# Designing a minibinder for mitochondrial elongation factor Ts

The target is mitochondrial elongation factor Ts from Pentapetalae.

Target sequence: MGENVKLRRGFAMSMSKHGVMSTYLHTCPQPGLGRIAGILSLEVEDENVPLDVIQRVGAELAMHVVAAKPLVLTKELVSSDAVENEREILKSQAESSGRPQAAIEKMVEGRLRKYFEEVVLMEQKFIVNDTINVKTVLSELSKEVGSPVTIGNFLRVEVGEGLQRADAPEALAQAA

Starting binder: LDEDKLKLRMQADPPDPHGVSMWIGEFEDEHGRMQAAVFASAGSRREAEREAKEILLEEVRANQ

Co-folded model of the target and the binder:
């Protein structure tokens, strides 16, 4: 008899407002190696907006979530402790250079901006068109349909055989 | 959300060497629009469907 797995290892996302939900499943090319899944919802305030108009962007953003590995939806969701920890690391690295404090502060602020661009979904460059960020994608879409379109939620889950210490049930990625 | 009115569609990759696959359960309404999605790990489609339904019910109850 095969393995009797009873543990709760999944996450659910459901729509609560007018909008679309999209999924993307990335399969590792080698059998038995890790898999990555993304779920993302777009919500539109005006219930009269046809959902097929935003469907493609939702699908592209689900793929983006898988590829770009955002940790949180907006900058305000990065914990203040995490920001200060990153700032201190960057400051320590910059201070070893021997540069003046004003230059160090400028270096640190620039690197912090890049940090936000790496981990915050709304600040990331859009993988489909890297000349704009996700925030701009949503702003342009909102203008196109005549109503605010926002990301309701997203989830990214990575399960890998070589990374078994990740303990997928306990480490399922969370968003906003 | 009335999960009894949703159609469940399952996607999965081939099983890993331990016989386990990642499944995405997509719950669609009568218009084919996805209203909920669930990740589940299971060794069979039937087990994955059961897990997906249980996980969705937990999500619905948590939102009440």
């Amino acid at each position: 008899m095969g393995e009797n797995v009873k543990l709760r290892r999944g996450f659910a996302m459901s729509m609560s407002k007018h909008g679309v939900m999209s999924t993307y499943l990335h399969t590792c090319p080698q059998p038995g190696l890790g898999r990555i899944a993304g779920i993302l919802s777009l919500e539109v305030e005006d219930e009269n907006v046809p959902l097929d108009v935003i469907q493609r962007v939702g699908a592209e953003l689900a793929m983006h979530v898988v590829a770009a590995k955002p940790l949180v939806l907006t900058k305000e969701l990065v914990s203040s402790d995490a920001v200060e920890n990153e700032r201190e690391i960057l400051k320590s690295q910059a201070e070893s250079s021997g540069r003046p404090q004003a230059a160090i502060e400028k270096m640190v602020e620039g690197r912090l901006r890049k940090y936000f661009e790496e981990v915050v979904l709304m600040e990331q460059k859009f993988i489909v068109n890297d000349t704009i960020n996700v925030k701009t994608v949503l702003s342009e879409l909102s203008k196109e349909v005549g109503s605010p379109v926002t990301i309701g939620n997203f989830l990214r889950v990575e399960v890998g055989e070589g990374l078994q210490r990740a303990d997928a049930p306990e480490a399922l990625a969370q968003a906003a | 959300l009335d999960e009894d009115k949703l159609k469940l569609r399952m996607q999965a990759d081939p099983p890993d060497p331990h016989g386990v696959s990642m499944w995405i359960g997509e719950f669609e309404d009568e218009h084919g629009r996805m209203q909920a999605a669930v990740f589940a790990s299971a060794g069979s489609r039937r087990e994955a469907e059961r897990e997906a339904k249980e996980i969705l019910l937990e999500e619905v109850r948590a939102n009440q």

Every structure and outcome here is a computed prediction, and none comes from an experiment.

## 1. M34L

The binder's loop residue M34 rests against target M21 and T23. Can a branched leucine do the same job?

The mutation is predicted to be neutral, so the starting design stays. Leucine keeps target M21 and trades T23 for S22, suggesting that either hydrophobic side chain fits.

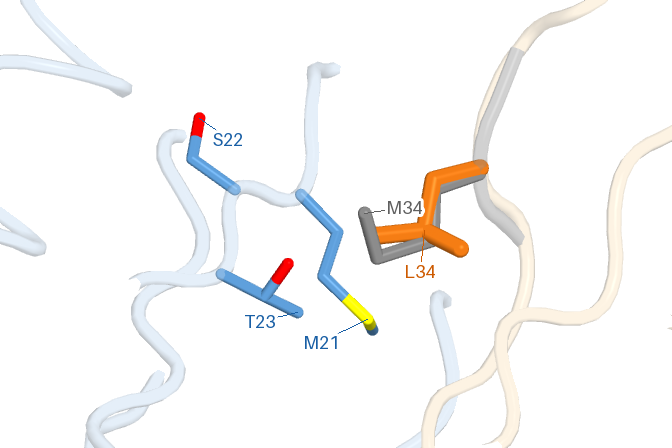
M34L beside target M21, S22 and T23, with the old side chain gray, the new one orange and target residues blue. Each close-up shows one of several predicted models, with close polar atoms joined by dashes; the discussion ignores those that don't recur across predictions.

## 2. F39T

On the binder's third strand, F39 pairs its backbone with target F11 and lays its ring against target A37, G38, I39, L155 and V157. What happens with a small, polar threonine?

The result is a predicted gain, and this mutant becomes the best design so far. Threonine gives up the ring's packing but keeps the pairing and adds a hydrogen bond to target F11's backbone, while binder M22 reaches target L25. Threonine suits strands, and its smaller size may let the binder settle more comfortably.

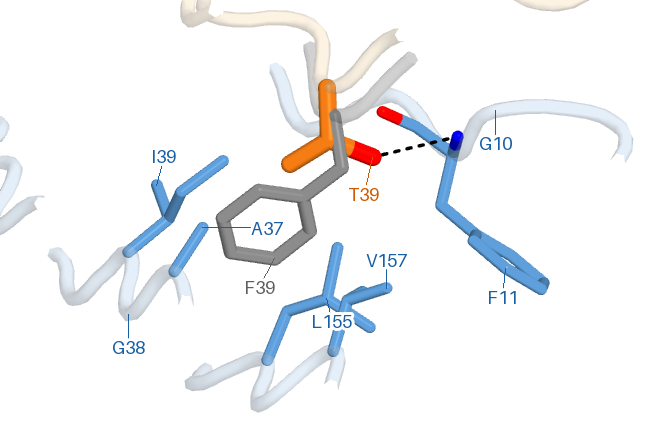
F39T with target F11, A37, I39, L155 and V157.

## 3. D13L

Binder D13, in a loop, touches target L25 and forms a salt bridge with target R35. Does losing the charge matter?

The ranking hardly moves, and D13 is retained. The binder shifts, and leucine meets target L25, A37 and V159, while binder M22 loses some packing. The new hydrophobic contacts may offset the losses.

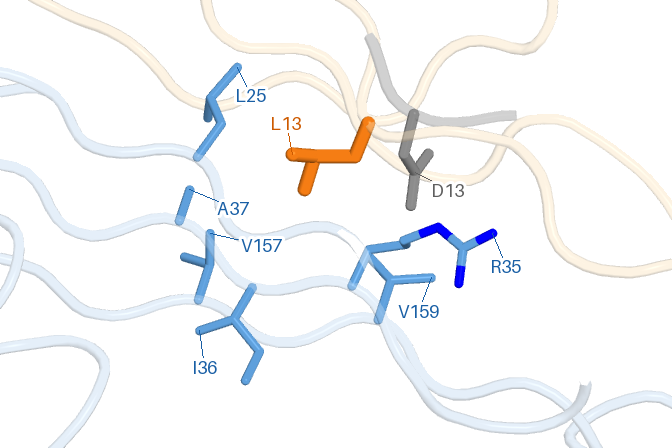
D13L with the old binder laid onto the new pose, near target L25, R35, A37 and V159.

## 4. A37I

Binder A37, on the third strand, pairs its backbone with target M13 and touches target I39. How does a larger hydrophobic residue fare?

Isoleucine brings a large predicted loss and is dropped. It adds contacts with target M21 and T23, but the binder shifts, and its D13 and M22 both leave target L25. The extra bulk probably pushes the surfaces out of alignment.

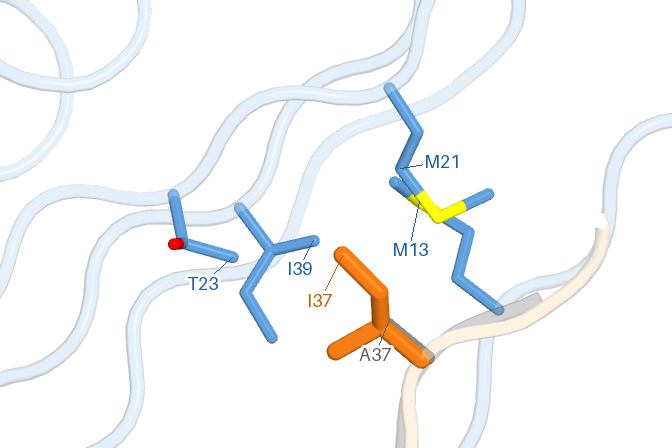
A37I among target M13, M21, T23 and I39.

## 5. A37V

Valine is a smaller step from the alanine that touches target I39. What does it do in the same place?

This mutant also ranks lower, though less severely, so alanine stays. Valine likewise reaches target M21 and T23, while binder I24 loses target A37. The penalty grows with side-chain size, which suggests a tight space.

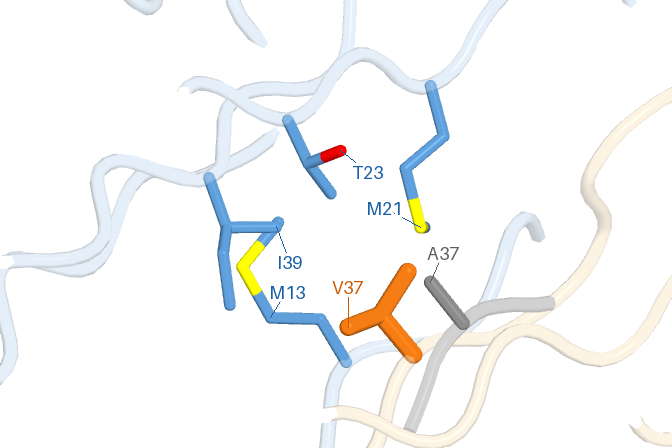
A37V among target M13, M21, T23 and I39.

## 6. E58D

Binder E58, on the helix, forms a salt bridge with target R9. Does the length of the acid matter?

The calculation shows no real preference, and E58 remains. The shorter aspartate only grazes target R9, so the bridge seems to contribute little.

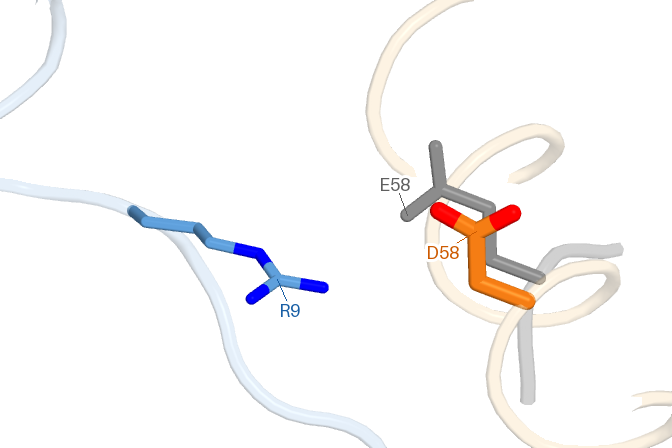
E58D beside target R9.

## 7. H18R

Binder H18 sits in a loop with no lasting target contact. What does a long, positive arginine do here?

Predicted binding is essentially unchanged, and the mutation is left behind. Arginine finds no stable partner either, which probably explains the indifference.

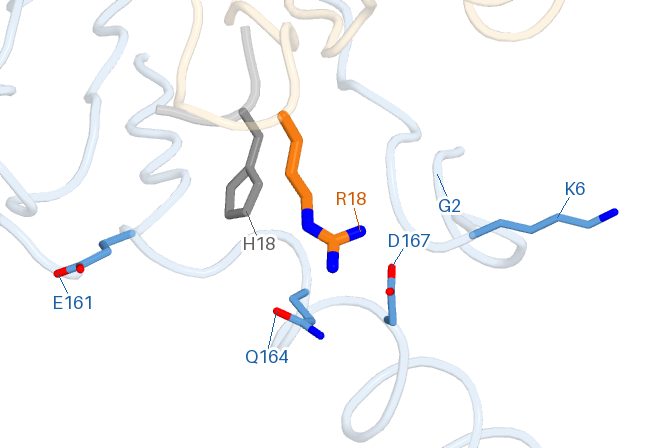
H18R with target K6, E161, Q164 and D167.

## 8. M22D

On the binder's second strand, M22 lies against target L25, R35, A37 and V159. How does aspartate fare on this hydrophobic patch with an arginine beside it?

By the model, the mutant is far less likely to bind, and it is discarded. Aspartate touches target R35 and V159 but forms no salt bridge and loses L25 and A37. The binder shifts, breaking its P14 backbone hydrogen bond to target R35. A short, charged group is probably a poor cover for this greasy surface.

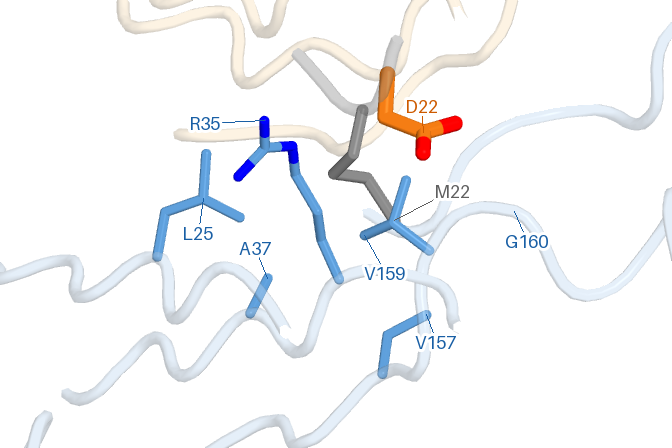
M22D with target L25, R35, A37 and V159.

## 9. E26H

Binder E26, also on the second strand, hydrogen-bonds to target T23. What follows if histidine takes its place?

The mutant ranks about level with the best design so far and is not kept. Histidine has no persistent target contact, though binder M22 and T39 gain packing. The bond to T23 may be dispensable, or offset by these adjustments.

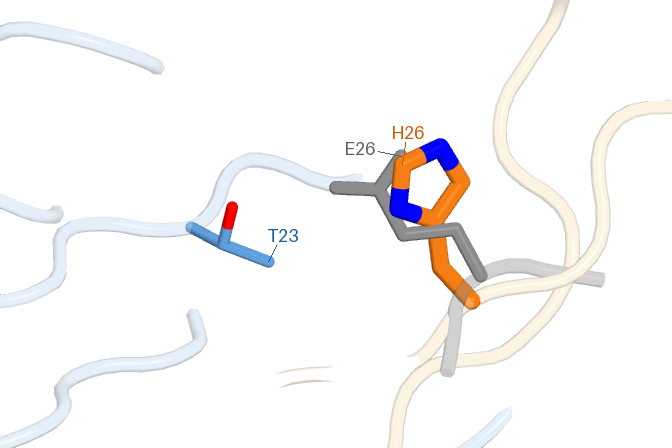
E26H beside target T23.

## 10. E28L

Binder E28, farther along that strand, makes no sustained contact with the target. Does replacing it with leucine register?

It is predicted to be beneficial and joins F39T in the best design so far. Leucine also stays clear of the target, although binder D16 gains a salt bridge with target R35. The effect appears indirect, perhaps through the binder's fold or charge, and the contacts do not settle why.

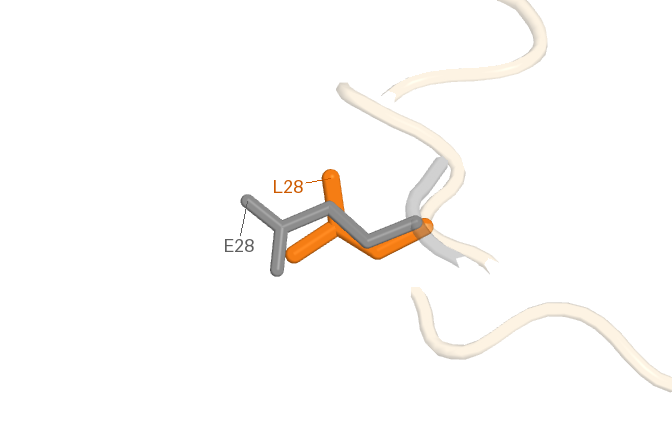
E28L, with no target residue close enough to be drawn.

## 11. D13Y

Binder D13 now touches target L25, T27 and R35, with its salt bridge to R35 intact. How does an aromatic ring compare?

Tyrosine is disfavored by the calculation, so D13 stays. The ring keeps only target L25, and contacts rearrange around binder T39 and I55. Leucine lost the salt bridge without penalty, so the ring's bulk or shape is the likelier problem.

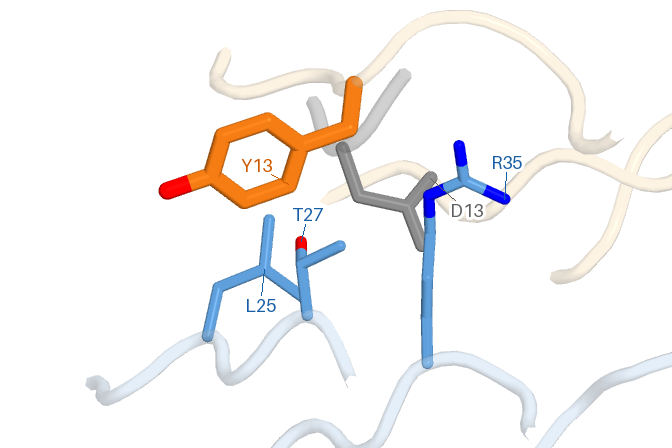
D13Y beside target L25, T27 and R35.

## 12. V20M

Binder V20, in a loop, hydrogen-bonds to target R35 through its backbone. Does a longer side chain alter anything?

There is no appreciable predicted change, and valine is retained. Methionine preserves the bond, as expected when the side chain takes no part in it.

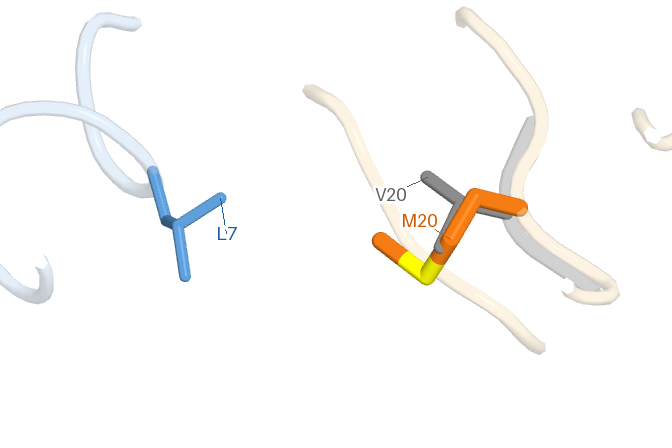
V20M near target L7.

## 13. A40L

Binder A40, on the third strand, has no consistent contact with the target. What comes of enlarging it to leucine?

The mutant ranks higher, and A40L is carried forward with F39T and E28L. Leucine only brushes target R9 and G10, while binder T39 gains target A37 and loses its extra hydrogen bond to F11. Such light contact hardly explains the gain, though leucine may help seat the strand.

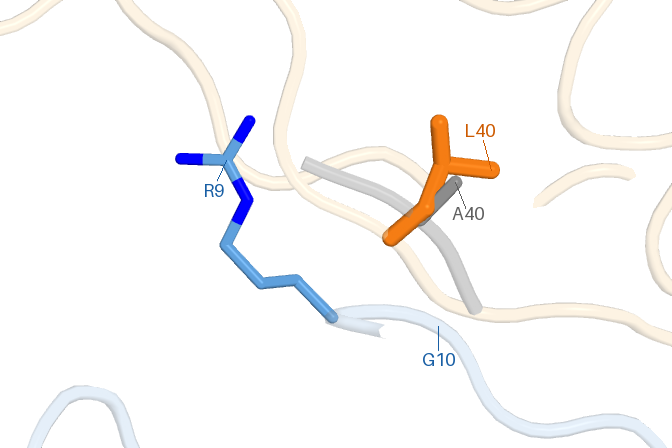
A40L beside target R9 and G10.

## 14. E59D

Binder E59, on the helix, leans against target A12. What does shortening it do?

The predicted effect is negligible, so E59 stays. Aspartate still reaches target A12, and binder E51 gains a salt bridge with target R9. Either acid seems adequate.

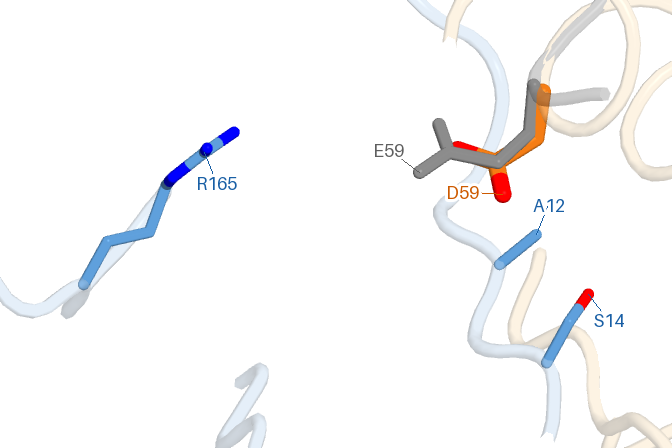
E59D with target A12, S14 and R165.

## 15. D13S

Binder D13 currently touches target T27 and holds its salt bridge with target R35. How does a small, uncharged serine compare?

The two rank about equally, and aspartate is kept. Serine still touches target R35, but the salt bridge and binder P14's backbone bond to R35 disappear. Together with leucine and tyrosine, this suggests that fit matters more than charge here.

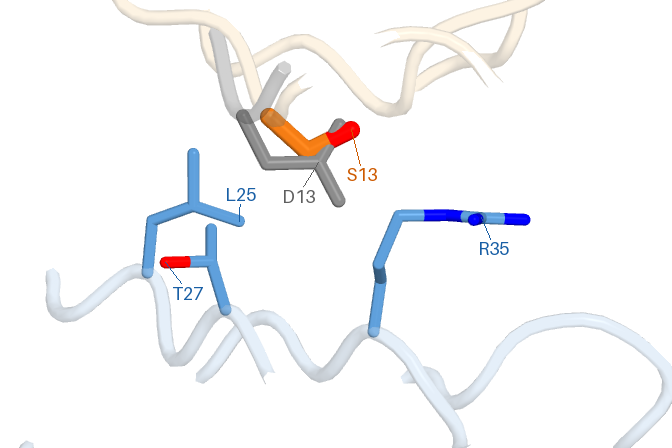
D13S beside target L25, T27 and R35.

## 16. V38A

Binder V38, on the third strand, sits against target A12. What happens when it is trimmed to alanine?

The calculation treats this as neutral, and V38 remains. Alanine keeps the contact, while binder E59 gains target M13 and S14 and binder I55 loses target F11. Valine's extra bulk appears unnecessary.

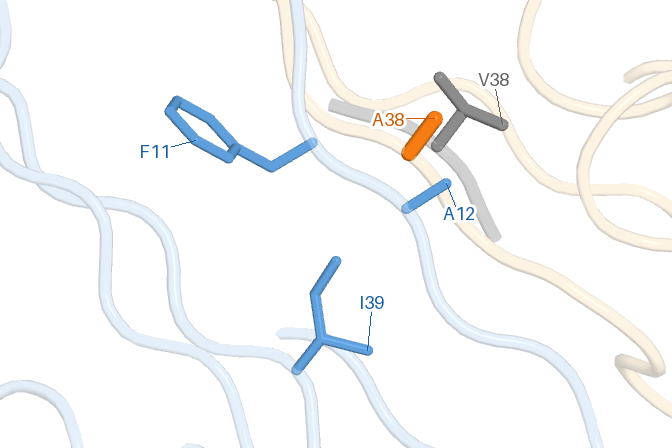
V38A with target F11, A12 and I39.

## The final design

The best design overall is E28L+F39T+A40L, a large predicted gain over the start, with a confidently modelled interface.

Final binder: LDEDKLKLRMQADPPDPHGVSMWIGEFLDEHGRMQAAVTLSAGSRREAEREAKEILLEEVRANQ

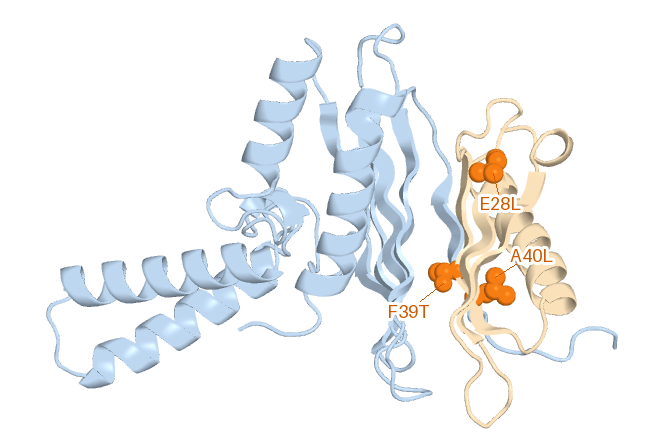
The final complex, with the target pale blue, the binder pale orange and the side chains that differ from the start as orange spheres.

## What the predictions favor

The modelled interface rests on strand pairing, with the backbones of binder Q35, A37 and T39 bonded to target M15, M13 and F11. The predictions favor alanine at binder position 37 and threonine over phenylalanine at 39. Larger branched residues at 37 are best avoided, even though they add contacts.

Beside that strand, binder M22 and I24 cover the hydrophobic patch around target L25 and A37. Position 22 appears to need a long, nonpolar side chain, and aspartate there is strongly disfavored. I24 was never varied, so its role is inferred from contacts alone.

Target R35 is held by binder D13 and D16 and the backbones of P14 and V20. Position 13 accepts aspartate, serine or leucine, but tyrosine is disfavored. Binder positions 18, 20, 26, 34, 38, 58 and 59 tolerate the substitutions tried. Finally, the predictions favor leucine at binder positions 28 and 40, although it makes little or no direct contact with the target.